Client: The target is the transcriptional regulator MraZ, with this sequence: MFKGIHNMNLDGKGRLTIPSKYRSTIIDQVNGNMVITIDSEEKCLLLYPSTAWGKIQDKINNLPSFNKNAKRIQRLLIGHAEDLEMDSSGRVLISKPLINFAEMTKKITLIGQGEKFEIWSDDIWNSRVNKWRSEETDESQESVLSDIII

The starting minibinder is: SEDAREFHRLQDRLMSSAEAQRDPAVYRRLRELARRLGLERYGEPFLRMFRYVFSTGSPRAFLLLVEFEDAVEDGDYERADEAFREFRRRYGQ

Structure prediction before any mutation:
Amino acid sequence: MFKGIHNMNLDGKGRLTIPSKYRSTIIDQVNGNMVITIDSEEKCLLLYPSTAWGKIQDKINNLPSFNKNAKRIQRLLIGHAEDLEMDSSGRVLISKPLINFAEMTKKITLIGQGEKFEIWSDDIWNSRVNKWRSEETDESQESVLSDIII
Amino acid sequence: SEDAREFHRLQDRLMSSAEAQRDPAVYRRLRELARRLGLERYGEPFLRMFRYVFSTGSPRAFLLLVEFEDAVEDGDYERADEAFREFRRRYGQ
Repeated sequence: MFKGIHNMNLDGKGRLTIPSKYRSTIIDQVNGNMVITIDSEEKCLLLYPSTAWGKIQDKINNLPSFNKNAKRIQRLLIGHAEDLEMDSSGRVLISKPLINFAEMTKKITLIGQGEKFEIWSDDIWNSRVNKWRSEETDESQESVLSDIII
Repeated sequence: SEDAREFHRLQDRLMSSAEAQRDPAVYRRLRELARRLGLERYGEPFLRMFRYVFSTGSPRAFLLLVEFEDAVEDGDYERADEAFREFRRRYGQ
């Protein structure tokens, strides 16, 4: 399973590098084929191997079509989903719309989260970690200060 | 076992059918099967996540629910516990 925090840079074309220890797993399981989508709650991207995404997409496709909350889930997850392929150097290309959504800059943080990765701007990740720490101690009073803490 | 197969079929049915979501007997049967299988630890968490997902339309909570369900079906209880802990962390449920 994917785990750990990996600091790296996007290159000039918008590519990031999958850590080498996970490349053989991604090749063996899915031949480098991946799917990326947005997180509805954070300014980050979610990156899945294609088989893991396939299970999620099957569940989405079977959601009750007349339920407004089910339709919301479908539109947000599938509507933003893009197919990706990891190249021979372990790199994946992230589209400009997704880079803009996640407000990504040169410095990014890749996080292994079991069957997926999360991709964050480094600045936003560090701000979220500080907010997360505040939430453990006093969420109601510290959450509005999440971005600017000296 | 047949109880295990029925348990997972009912979870899928709740996820896919508004009629099932409105039927109290489905919830009673799911709880009974969880008890018979020794899976009470994973039956009630499923229902809490399920109710949250379908009351809010949260795509992130939905992804956690799917990961939880898949992990329990696979017998990967470490992965199931992680998904539920993350759900509780995010939503206070």

Consultant: All structures and effects on binding here are model predictions, with no experiment behind them.

Client: What happens in the trial of A18D, S58A and D74E?

Consultant: Computed binding goes up. Binder position 18, in helix 2, shifts its packing from target F66 to P64. Loop substitution S58A gives up a hydrogen bond to target E41, while binder R90 gains a salt bridge to target D39. Position 74 has no steady contact either way. No substitution can be credited alone, and all three enter the parent sequence.

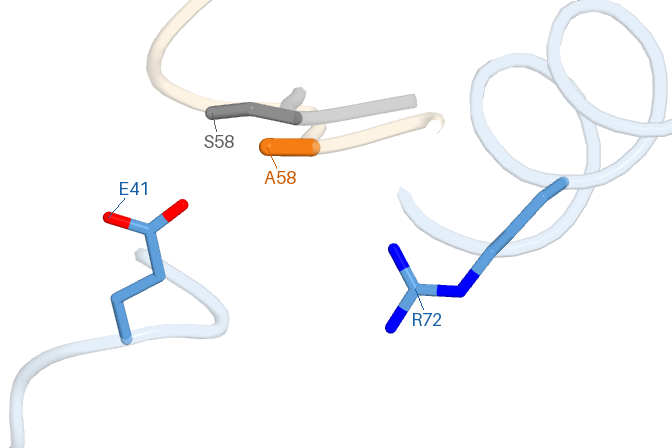
Binder S58A near target E41 and R72, with the old side chain gray, the new one orange and target residues blue. Here and below, any dashes link polar atoms that lie close in one sampled model; only those that persist from model to model count as bonds in the text.

Client: What about F54L, A58M and F62Y?

Consultant: They are predicted to be severely damaging, leaving no reliable bound structure. In the parent, F54 rests on target L63 and P64, A58 only grazes the target, and F62 nestles among target K59, I60, L63, I73 and L77. A hydroxyl may suit that greasy patch poorly, though the other substitutions could also be responsible.

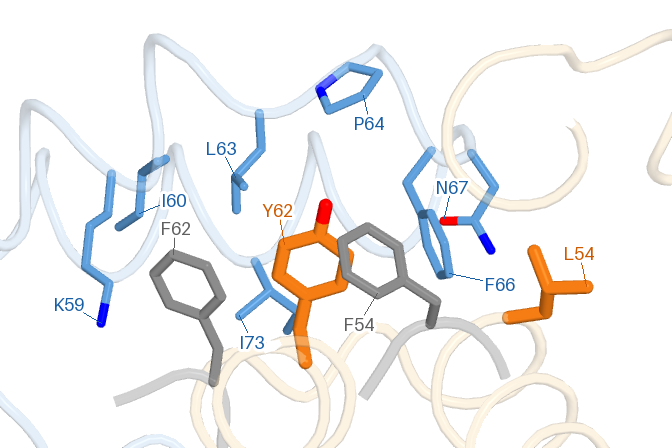
Binder F62Y and F54L with target I60, L63, P64 and I73.

Client: And P45L?

Consultant: It is superior by the score and is carried forward. Neither residue makes steady target contact, although binder R60 regains packing against target E41. Removing proline may stabilize helix 4, but the contacts do not establish a cause.

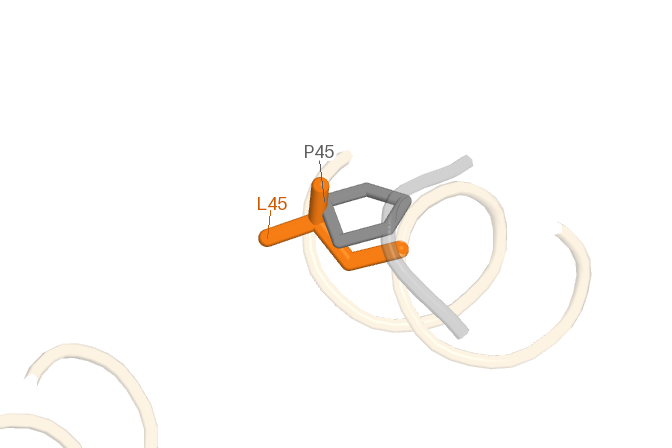
Binder P45L, with no target residue near enough to draw.

Client: How does R22E fare?

Consultant: It is predicted to be neutral, so the parent stays. This helix 2 position has no lasting target contact with either charge.

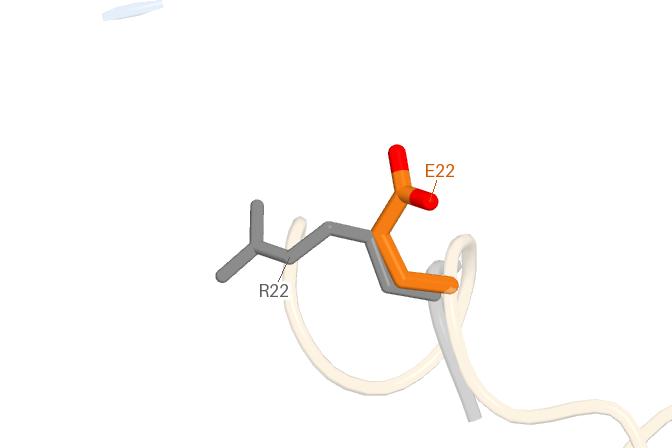
Binder R22E, with no target residue within drawing range.

Client: What do D18F, A58S and E67Q do?

Consultant: Computed binding goes down, and they are dropped. Serine restores the hydrogen bond to target E41, but F18 only brushes target P64, where aspartate packed. In helix 5, uncharged Q67 forfeits a salt bridge to target K116, and binder R89 also leaves target W132. The restored bond apparently cannot offset the other changes.

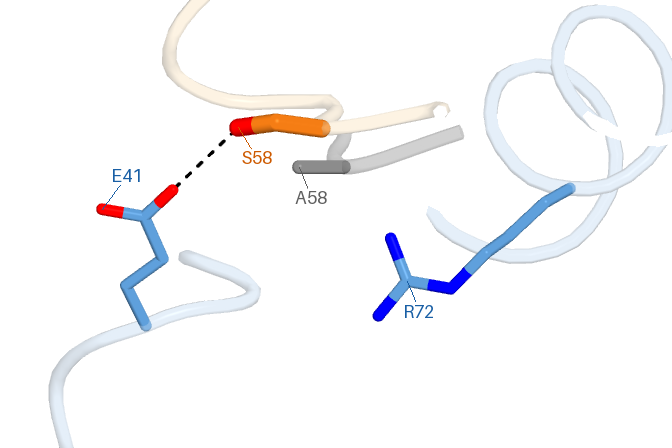
Binder A58S beside target E41 and R72.

Client: Suppose we take V66Q, E69Y and E74H.

Consultant: That variant is far inferior by the score, with no dependable pose. In the parent's helix 5, V66 packs against target K59, while E69 and E74 form salt bridges with target K59 and K55, respectively. Stripping acidic and nonpolar partners from these lysines plausibly hurts.

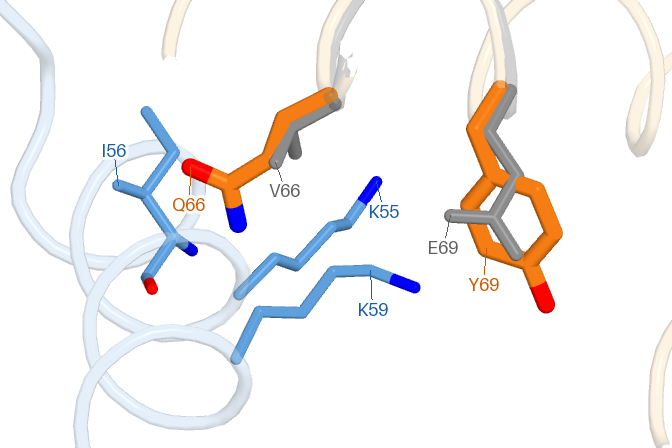
Binder V66Q and E69Y, overlaid on the parent's pose, with target K55, I56 and K59.

Client: What about R60F, F62W and L63F?

Consultant: Computed binding falls sharply, and the binder cannot be confidently placed. Binder R60 loses the charge that paired it with target D39 and E118. Binder F62 and L63, which share target L77, both become bulkier and may overcrowd the hydrophobic patch.

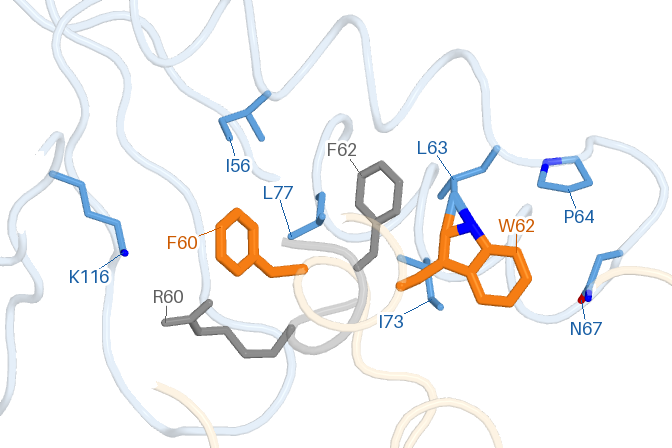
Binder F62W and R60F with target I56, L63, I73, L77 and K116.

Client: And Y52F?

Consultant: It is predicted to be tolerated, without gain, and is not kept. Neither ring holds a contact with the target from this helix 4 position. Binder R60 stops packing against target E41, at no evident cost.

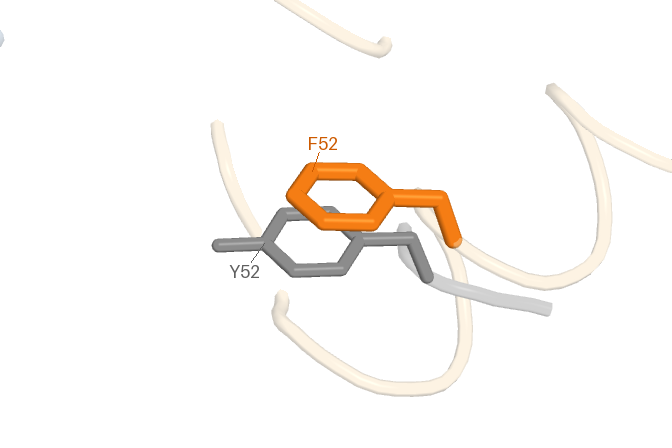
Binder Y52F, with no target residue close enough to show.

Client: How do V53I, F62M and E69L come out?

Consultant: They are predicted to be strongly deleterious, and no credible complex emerges. Binder V53 only skims target N69 and I73 in the parent. Flexible methionine may fill the hydrophobic patch less well than the F62 ring, and leucine cannot keep E69's salt bridge to target K59.

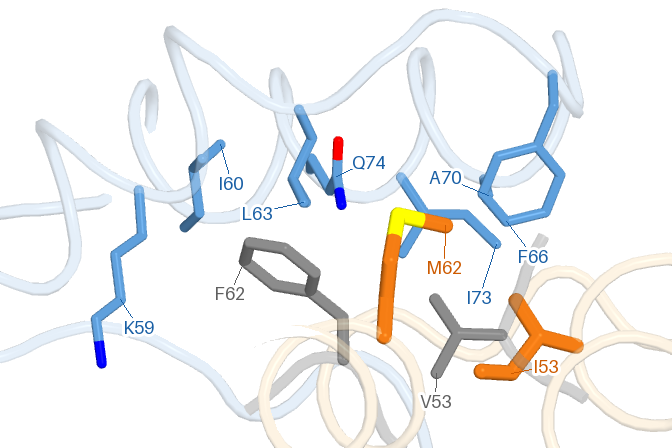
Binder F62M and V53I with target K59, I60, L63 and I73.

Client: What follows from R60K, F62E and R89Q?

Consultant: A steep drop in computed binding, with no trustworthy pose. Lysine keeps the charge of binder R60 but lacks its broad hydrogen-bonding group, and helix 6 loses the arginine lying against target W132. Glutamate at binder position 62 would put a charge among hydrophobic residues, a likely problem, though it is not tested alone.

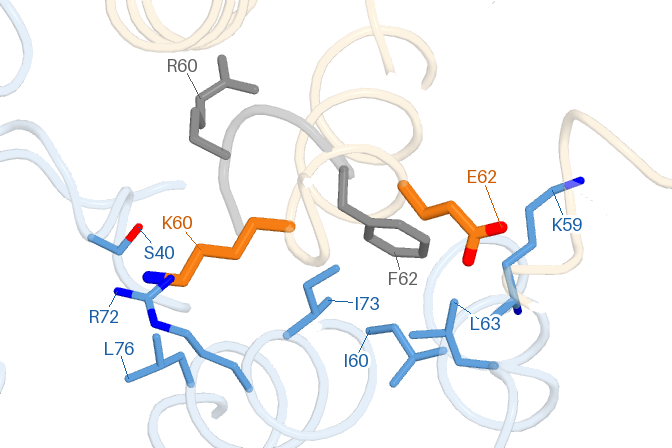
Binder R60K and F62E, overlaid on the parent's pose, with target S40, I60, L63 and I73.

Client: What about G38N, E74R and R79Y?

Consultant: Together they are predicted to be beneficial, and they join the parent sequence. Binder R74 trades a salt bridge with target K55 for one with E115, though it now sits near the like-charged K55. In helix 6, R79 hardly reached the target, whereas Y79 hydrogen-bonds to the backbone of target Q113 and packs on G114. Loop position 38 stays out of contact. Elsewhere, binder E67 gains a hydrogen bond to target Y48, and R60 loses its bridge to target E118. Better engagement of the target's 113–115 stretch may explain the gain.

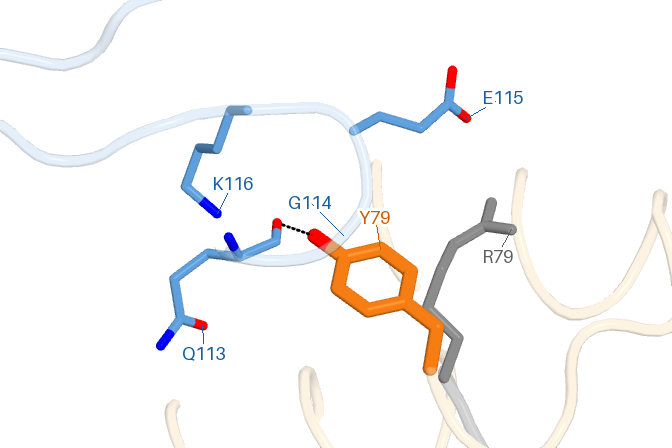
Binder R79Y with target Q113, G114, E115 and K116.

Client: And R60Q, R85K and R90V?

Consultant: The combination is much inferior by the score and yields no convincing pose. Binder R85 has no steady contact, but R60 and R90 both form salt bridges to target D39, and R90 also to E41. Removing both charges probably leaves that acidic loop poorly matched.

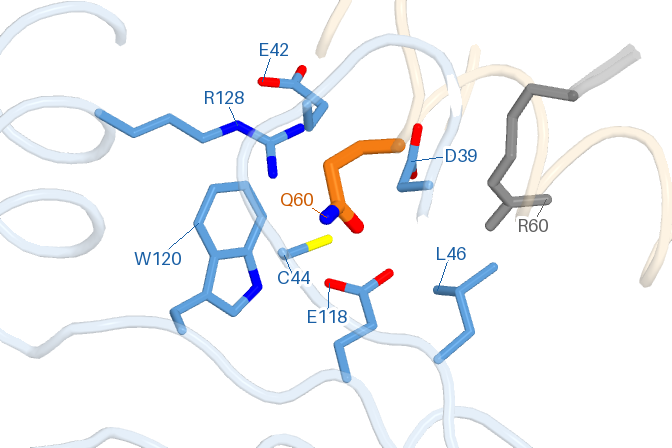
Binder R60Q, overlaid on the parent's pose, with target D39, L46 and E118.

Client: What does G57Q do?

Consultant: It is predicted to be highly damaging. The binder's loop glycine makes a backbone hydrogen bond with target R72. Glutamine loses it and packs against target N69, while the backbone hydrogen bonds linking binder F54 and S55 with N69 disappear. The added side chain seems to disrupt a close fit.

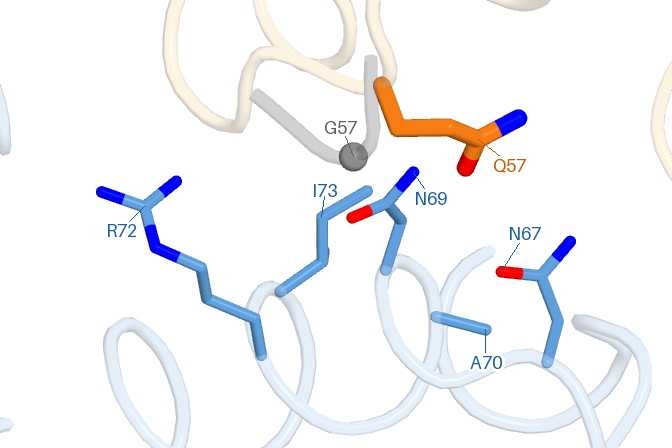
Binder G57Q with target N69, R72 and I73.

Client: How about S17W, D18L and G57N?

Consultant: Computed binding goes down a long way. Where binder S17 just grazed target P64, tryptophan spreads over target L63, P64, N69, A70 and I73. L18 loses aspartate's contacts with target P64 and N67. N57 keeps the bond to target R72 and adds one to N69, yet binder F54 and S55 again lose theirs. That shared loss suggests that a side chain at 57 is the trouble, despite the new packing.

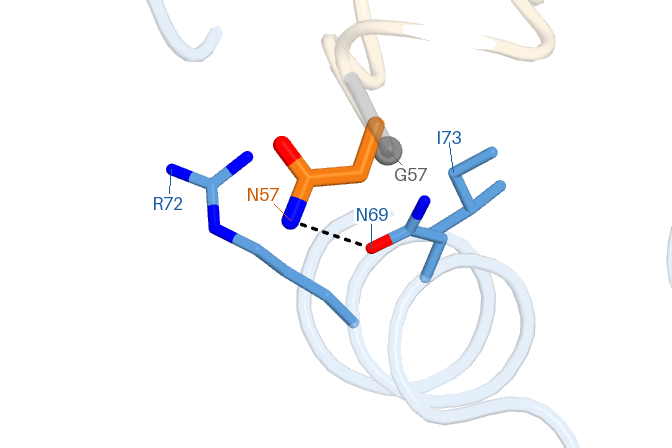
Binder G57N with target N69, R72 and I73.

Client: And R31K?

Consultant: It is predicted to be neutral and is not adopted. The swap keeps the charge at a helix 3 position that does not engage the target.

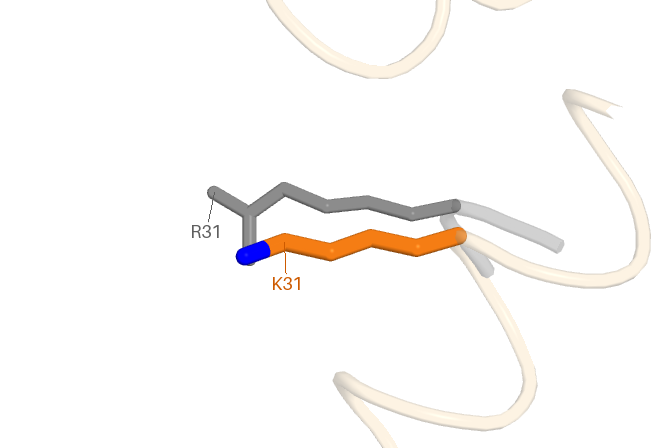
Binder R31K, with no target residue near enough to draw.

Client: What about E73K?

Consultant: Computed binding is essentially unchanged, and the parent stands. Although binder position 73 lies in helix 5, neither charge finds a steady target partner there.

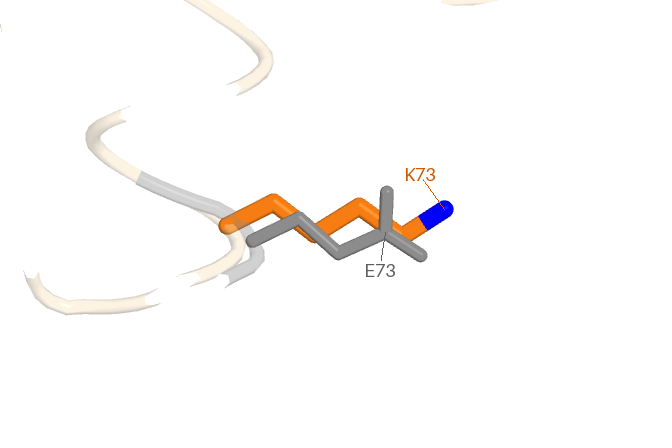
Binder E73K, with no target residue within drawing range.

Client: How do V53M, D70P and E86F fare?

Consultant: They are predicted to be very deleterious, with no well-defined complex. Methionine enlarges a binder residue that lightly touches target N69 and I73. Binder D70 and E86 give up the charges behind their salt bridges to target K55 and R128, respectively, and proline may also distort helix 5.

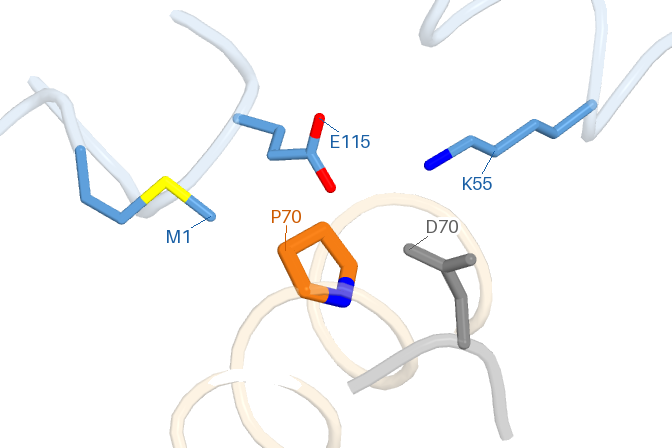
Binder D70P, overlaid on the parent's pose, with target M1, K55 and E115.

Client: Which design is best overall?

Consultant: The one carrying A18D, G38N, P45L, S58A, D74R and R79Y. It is far superior to the start by the score, with a confidently predicted interface: SEDAREFHRLQDRLMSSDEAQRDPAVYRRLRELARRLNLERYGELFLRMFRYVFSTGAPRAFLLLVEFEDAVERGDYEYADEAFREFRRRYGQ

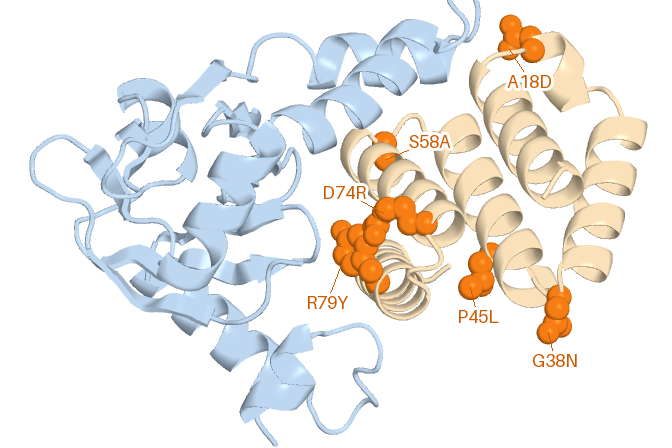
The final complex, with the target pale blue, the binder pale orange and side chains that differ from the start as orange spheres.

Client: What does this target want from a binder?

Consultant: The predictions favor a hydrophobic center built from binder F54, P59, F62, L63 and V66, covering target I56, I60, L63, P64, I73, L76 and L77. Every variant replacing F62 fares much worse, although each has other substitutions too. They also favor glycine at binder position 57, where the loop and the preceding helix make backbone hydrogen bonds with target R72 and N69.

Around that center, the predictions favor matched charges: binder R60 and R90 at the acidic loop holding target D39 and E41, and binder D12, E67, D70 and E86 facing target K59, K116, K55 and R128, respectively. Binder R74 and Y79 suit the target's 113–115 stretch, though they are only tested as part of a group. Leucine is favored over proline at binder position 45, while positions 22, 31, 52 and 73 accept the swaps tried.

The predictions argue against adding a side chain at 57 and, less cleanly, against making the center polar or bulkier, removing paired charges, or putting proline in the middle of helix 5.